# Side-chain swaps in a nanobody against an Smr/MutS family protein

The surface covered by the nanobody centred on the N-terminal segment and an adjacent helix of the target, an Smr/MutS family protein from Beijerinckiaceae. Nothing was assayed, and all structures and effects on binding were computed.

Target sequence, possibly a single domain: MIDLHGLRRQEAFIALRHFLSRAQRDGARLVLVVTGKGERGGAEDAESGVLRRNVPHWLRAAEYNAIVVGFEEATRSHGGAGALYVRLRRRDRAPRGMQSP

Starting nanobody, numbered sequentially along the chain: QVQLVESGGGLVQAGGTLKLSCAASGSTSSILRMAWYRQAPGKQRELVASIFDFGFKLYADSVKGRFTISKDNAENTLYLRMNSLKPEDTAVYYCKAGARRGIGADDYWGQGTQVTVSS

The predicted pose of the binder on its target:
């Protein structure tokens, strides 16, 4: 689980990339990413609204093709969640060029 | 519920070193991230450094290479070692913890500790 709420966009982007890469290497298949509540979910939090909108776009980017299978909101209650379940791809072994054939 | 108490602030000359502490108590096993923020008079509160429960650290550009964040998990105490202090580092420093609540997270703040750097 990683908590991104209250982080600025650039900070959250760097932390998320690091977390998902490490979680995949550690064999995790499903992780929880907390972005924070949007305007409908809470009293605040323009930064959380930014993250709630941007994190899905980041996860669709090509840099995550080898890491992320898919993702979905963590709650079914109306008003949306401040969190995503992210499904991770199984890590392959080290590249063959780094190991003797 | 998480309670945070800062200590270690004070007056120091420019170029000096100071170490801040933040003792966490209560539901500390739920903490996902801890951070130091600061607020100078007339300015907005700004992030200084963060540490995640998985060990990843973030620093503001203005403090990189001078400040070090760390956490003692056995004592649930967050530290900020501040080297090469400048008058511009003068501020109230706040400890923050982001703690899990269900599928979300809540913020908890300390009351702050004053750091004053004289020229």

## 1. F56L/D107L

In this binder, F56L/D107L left predicted binding about the same and was not kept. In CDR2, Leu56 still met target Ala15 and His18 but no longer reached Ile14. In CDR3, Leu107 lay against target His5 without the aspartate's hydrogen bond, suggesting that this bond was dispensable.

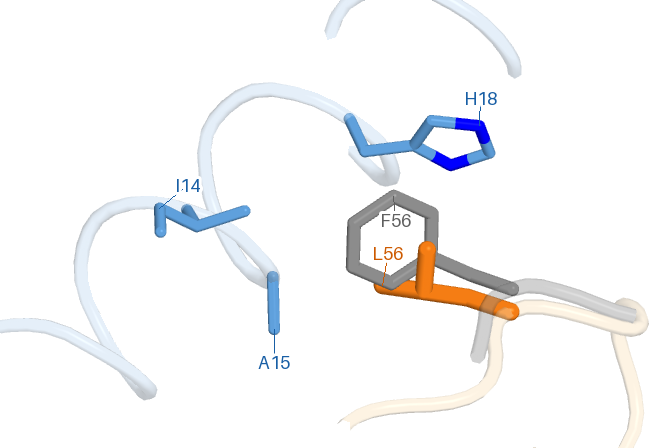
F56L beside target Ile14, Ala15 and His18, with the old side chain gray, the new one orange and target residues blue. Here and below, any dashes link polar atoms that lie close in one sampled model; the text counts only contacts that most of the models share.

## 2. F56Y/D106N

With F56Y/D106N present, the binder's modelled hold loosened greatly, and no reliable pose emerged. Binder Phe56 had rested on target Ile14, Ala15 and His18, whereas binder Asp106 had no steady contact. Burying a hydroxyl may have been costly, but neither swap was tested alone.

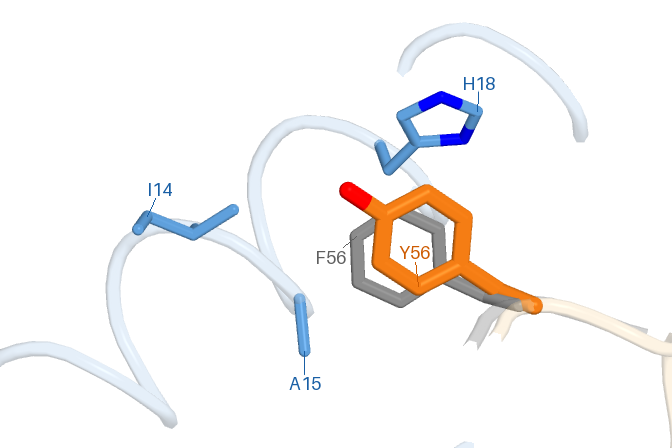
F56Y, overlaid on the earlier pose, near target Ile14, Ala15 and His18.

## 3. L58W

L58W probably left the nanobody binding far less tightly, according to the prediction. Binder Leu58 had only grazed target Glu11, and the variant could not be placed with confidence, so the contacts did not explain the loss.

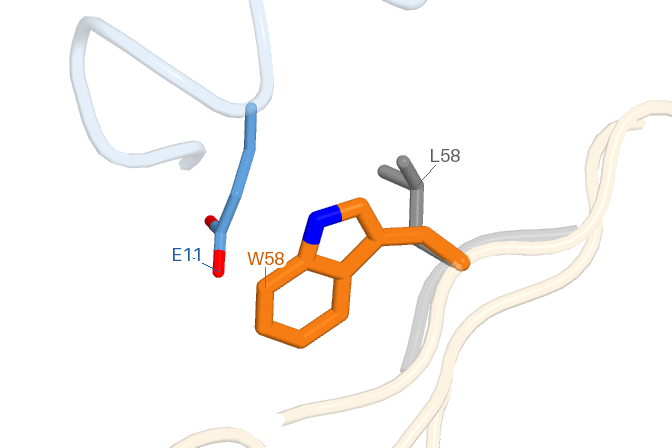
L58W, overlaid on the earlier pose, near target Glu11.

## 4. R100V

In this binder, R100V sharply reduced predicted binding. Arg100 in CDR3 had leaned on target Met1, and the valine variant had no dependable pose. A short, branched side chain may have lacked the necessary reach.

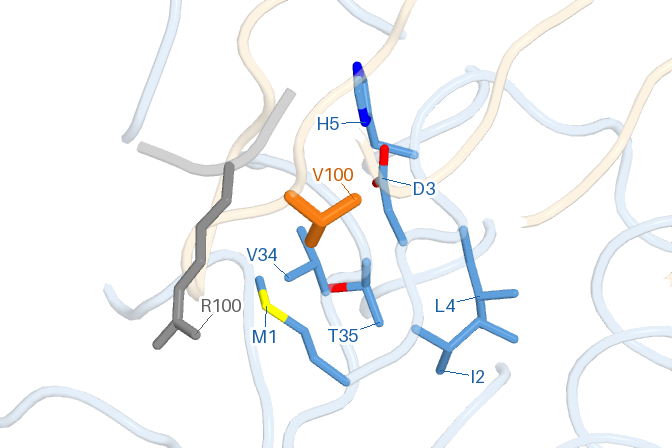
R100V, overlaid on the earlier pose, near target Met1, Asp3 and Val34.

## 5. G104R/A105S

Once G104R/A105S was present, the computed hold tightened, and this variant became the best design so far. Binder Ser105 kept alanine's contact with target Asp3 and added a hydrogen bond to it. Binder Arg104 only brushed target Met1, while binder Ile103 lost target Ala74 and Thr75. Pairing a hydroxyl with aspartate plausibly helped, although the two swaps were not separated.

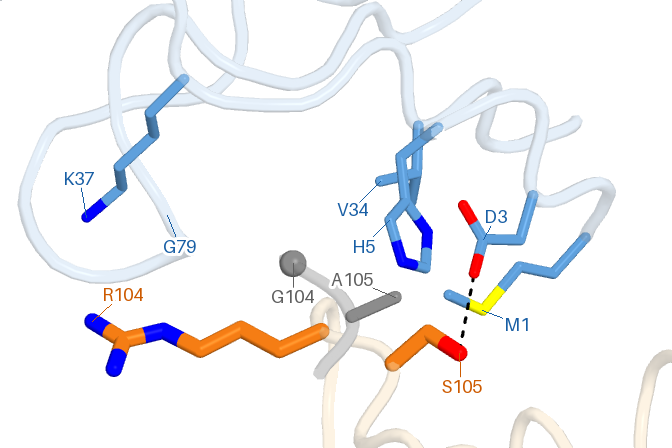
G104R/A105S near target Met1, Asp3, His5 and Val34.

## 6. F52L

F52L was predicted to leave the nanobody binding much less tightly. Phe52 in CDR2 had bridged target Ile2, Leu7 and Ala15, and with leucine the placement became uncertain. The smaller side chain may have filled this hydrophobic patch poorly.

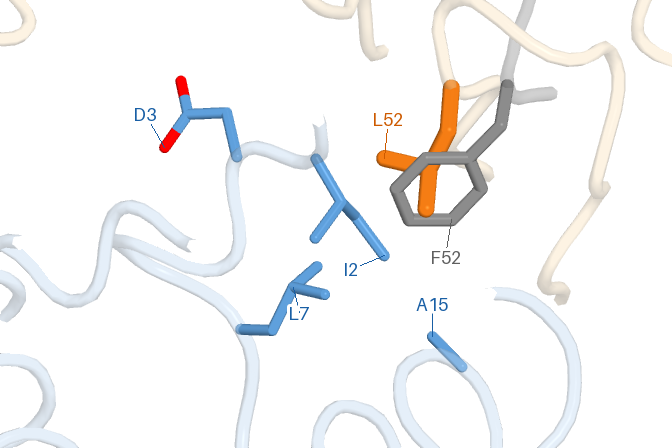
F52L among target Ile2, Asp3, Leu7 and Ala15.

## 7. R100Y/I103H

In this binder, R100Y/I103H greatly reduced modelled binding. Binder Arg100 had contacted target Met1, and binder Ile103 target Leu32. Rings may have fitted these sites badly, but without a trustworthy pose or separate swaps, neither could be singled out.

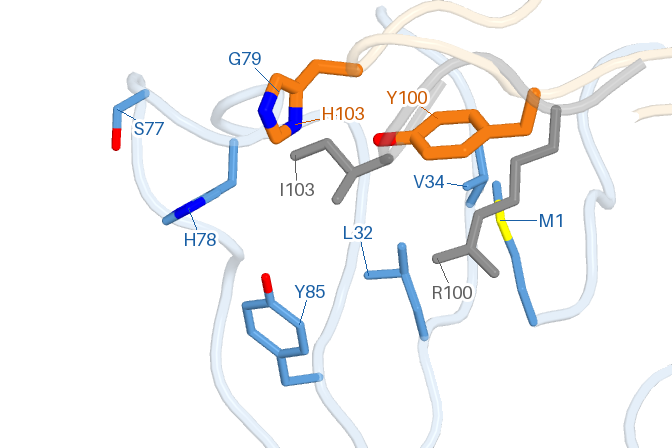
R100Y/I103H, overlaid on the earlier pose, near target Met1, Leu32, Val34 and Gly79.

## 8. F52W/F56R

With F52W/F56R in place, the predicted hold loosened drastically, and the pose was unresolved. The binder's Phe52 and Phe56 had together covered target Ile2, Leu7, Ile14, Ala15 and His18. Extra bulk at 52, a charge at 56, or both may have disrupted this largely nonpolar contact.

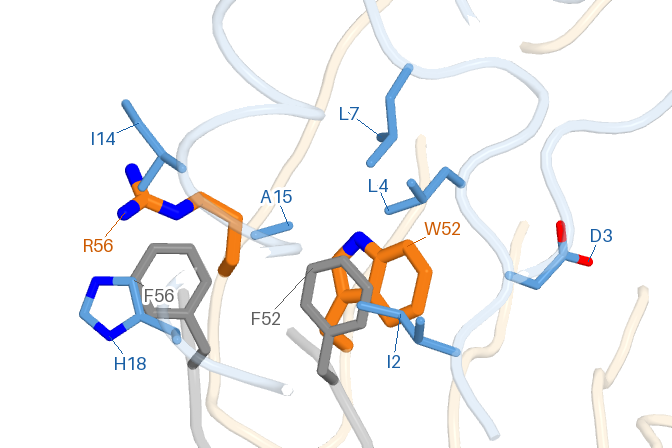
F52W/F56R near target Ile2, Leu7, Ile14, Ala15 and His18.

## 9. L58W

L58W, now added to G104R/A105S, was predicted to leave the nanobody binding more tightly and was carried forward. Binder Leu58 had by then settled against target Leu7 and Glu11, whereas the broader tryptophan spanned Gln10, Glu11 and Ile14 on the helix. Target Glu11 also gained a salt bridge from binder Arg33 and a hydrogen bond from binder Ser50, while Arg33 released the backbone of target His5.

The same swap had fared far worse in variant 3, so the CDR3 changes may have seated the binder in a way that accommodated the indole.

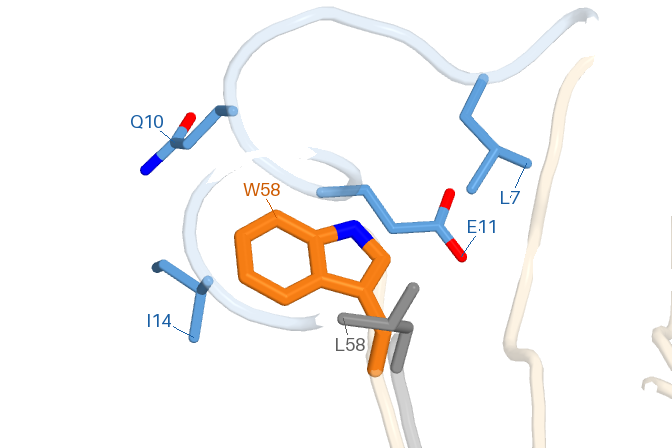
L58W beside target Leu7, Gln10, Glu11 and Ile14.

## 10. L32V/R100Y

In this binder, L32V/R100Y cut computed binding severely and gave no convincing pose. The binder's Leu32, in CDR1, and Arg100 had both touched target Met1. Every variant lacking Arg100 had fared badly, which pointed to that swap, although shortening Leu32 could have contributed.

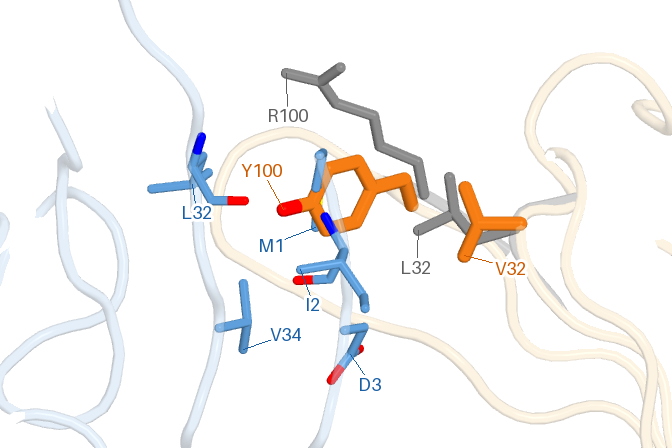
L32V/R100Y, overlaid on the earlier pose, near target Met1, Asp3 and Val34.

## 11. I103L

With I103L present, the predicted hold stayed about level, and the swap was not retained. Binder Leu103 lay against target Leu32 as isoleucine had, consistent with their similar size and hydrophobicity.

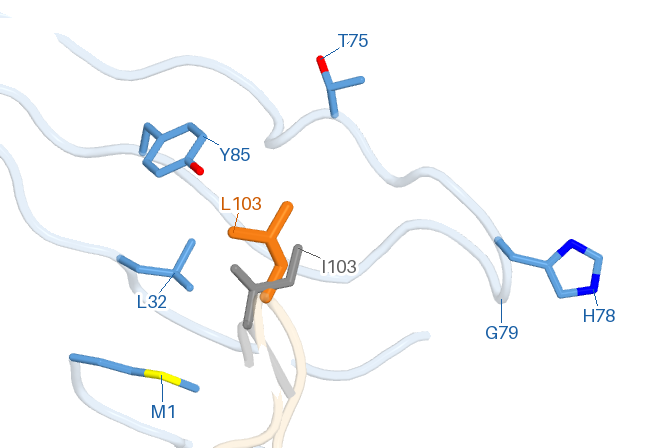
I103L near target Leu32, Thr75, His78 and Gly79.

## 12. W58I/S105L

W58I/S105L probably left the nanobody binding less tightly, as modelled. Binder Ile58 met target Leu7 and Glu11 but missed Gln10 and Ile14. Binder Leu105 touched target Met1, Asp3 and Val34 but lacked serine's hydrogen bond. Target Glu11 lost its bonds to binder Ser50 and Arg33, and the arginine returned to target Asp3 and His5. Either swap could have caused the decline.

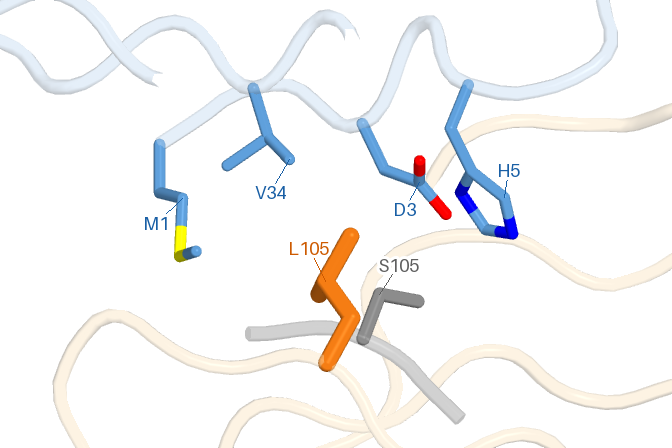
S105L beside target Met1, Asp3, His5 and Val34.

## 13. S105H

In this binder, S105H did not appreciably alter predicted binding, so serine stayed. Binder His105 formed a hydrogen bond with target His5 in place of Asp3, apparently an even trade. Binder Arg100 also gained target Val34, and binder Ile103 moved from target Leu32 to Ser77.

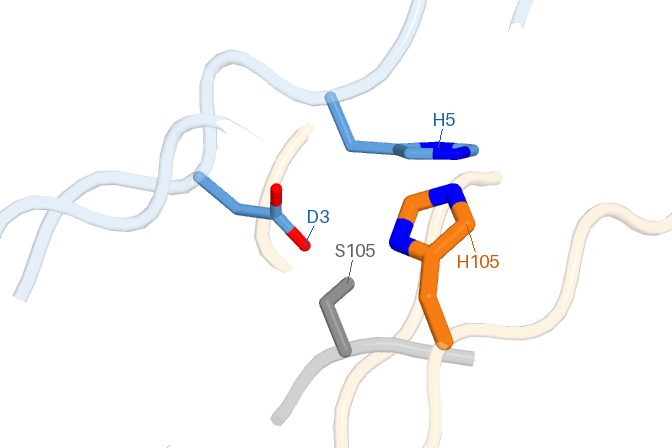
S105H beside target Asp3 and His5.

## 14. I103T

With I103T in place, the modelled hold tightened, giving a new best design so far. Binder Ile103 had contacted target Leu32, whereas threonine sat against Gly79 in a target loop. Binder Arg100 gained target Val34, and binder Ser105 lost its packing against target Asp3 but kept the hydrogen bond. A smaller, more polar side chain may have suited the backbone exposed at a glycine.

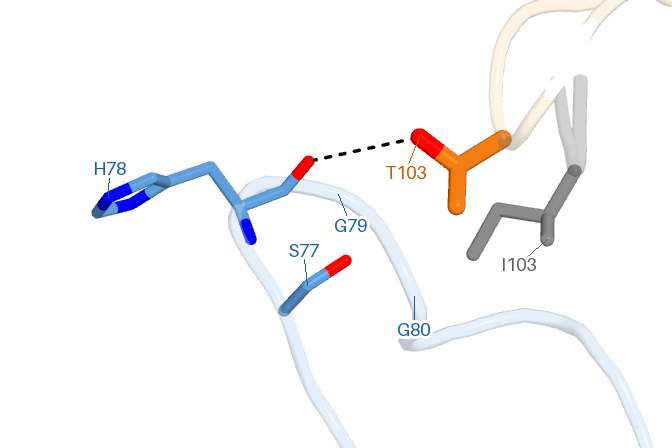
I103T near target Ser77, His78, Gly79 and Gly80, with the old binder overlaid on the new pose.

## 15. F56E

F56E was expected to leave the nanobody binding far less tightly. Binder Phe56 had covered target Ile14, Ala15 and His18, and the glutamate variant found no reliable placement. Burying a carboxylate there was probably costly, which fitted the earlier tolerance of nonpolar leucine.

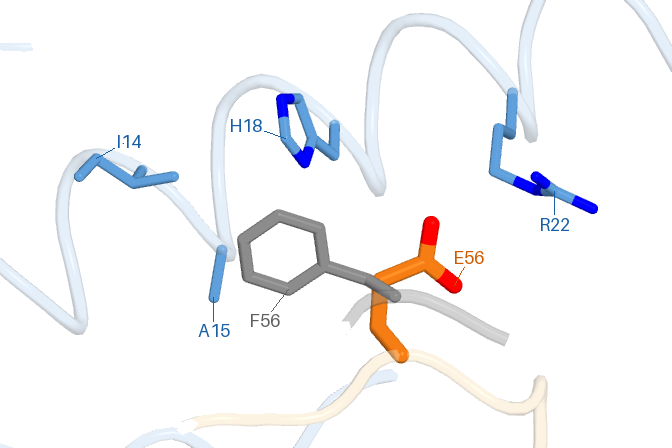
F56E beside target Ile14, Ala15, His18 and Arg22.

## 16. F52Y/D53V

In this binder, F52Y/D53V strongly reduced predicted binding and left the pose in doubt. Binder Phe52 had nestled among target Ile2, Leu7 and Ala15, while binder Asp53 scarcely reached target Met1. The hydroxyl may have suited that patch poorly, or valine may have reshaped CDR2.

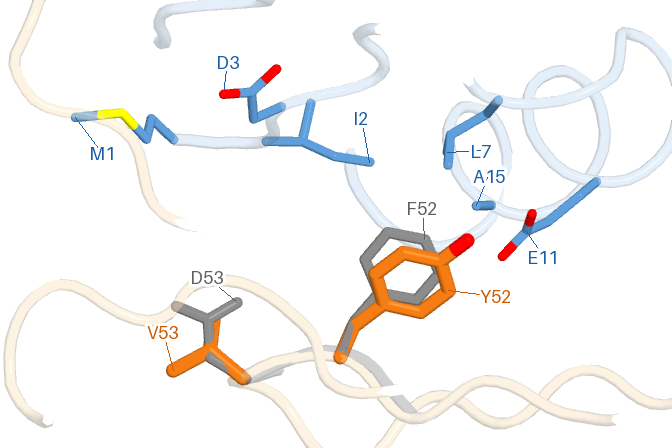
F52Y/D53V, overlaid on the earlier pose, near target Met1, Ile2, Leu7 and Ala15.

## 17. S50I

Once S50I was present, the computed hold loosened greatly. Binder Ile50 pressed against target Glu11 and Ile14 but could not supply serine's hydrogen bond to Glu11, and the pose shifted. Binder Tyr37 bonded to Glu11 instead, and binder Leu47 met target Gln10. However, binder Phe52 left target Ile2 and Leu7 for Ile14, and binder Leu32 lost target Met1. These N-terminal losses apparently outweighed the gains on the helix.

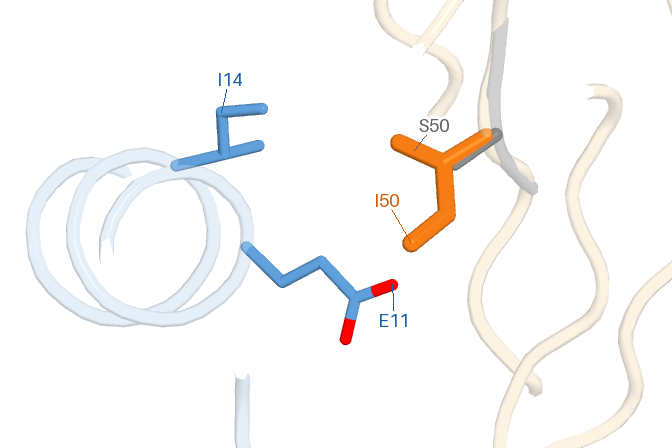
S50I near target Glu11 and Ile14, with the old binder overlaid on the new pose.

## Final design and target preferences

The best design overall was variant 14, which carried L58W/I103T/G104R/A105S. It had a confidently modelled interface and was predicted to bind far better than the starting nanobody.

Final sequence: QVQLVESGGGLVQAGGTLKLSCAASGSTSSILRMAWYRQAPGKQRELVASIFDFGFKWYADSVKGRFTISKDNAENTLYLRMNSLKPEDTAVYYCKAGARRGTRSDDYWGQGTQVTVSS

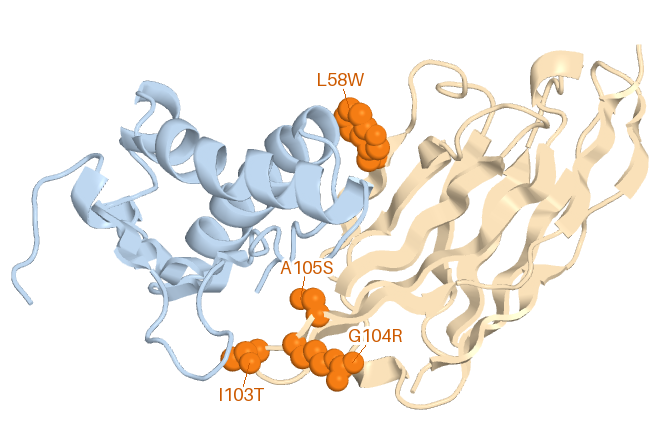
The final complex, with the target pale blue, the binder pale orange and side chains that differ from the start as orange spheres.

The predictions favored an aromatic CDR2 face across the target's N-terminal segment and helix. Binder Phe52 covered target Ile2, Leu7 and Ala15, and every variant replacing it fared far worse. Binder position 56 suited a nonpolar residue against target Ala15 and His18. Binder Phe54, never varied, met target Ile2, His18 and Phe19. Binder Trp58 extended the face along the helix, but helped only after G104R/A105S.

Around that face, the favored design paired target Glu11 with binder Arg33 and Ser50, and target Asp3 with binder Ser105, where histidine was also tolerated. It kept the binder's long Arg100 against target Met1 and Val34, and placed its small, polar Thr103 at target Gly79. The predictions argued against a charge at binder position 56, a bulky hydrophobic residue at 50, and any of the tested replacements of Phe52 or Arg100.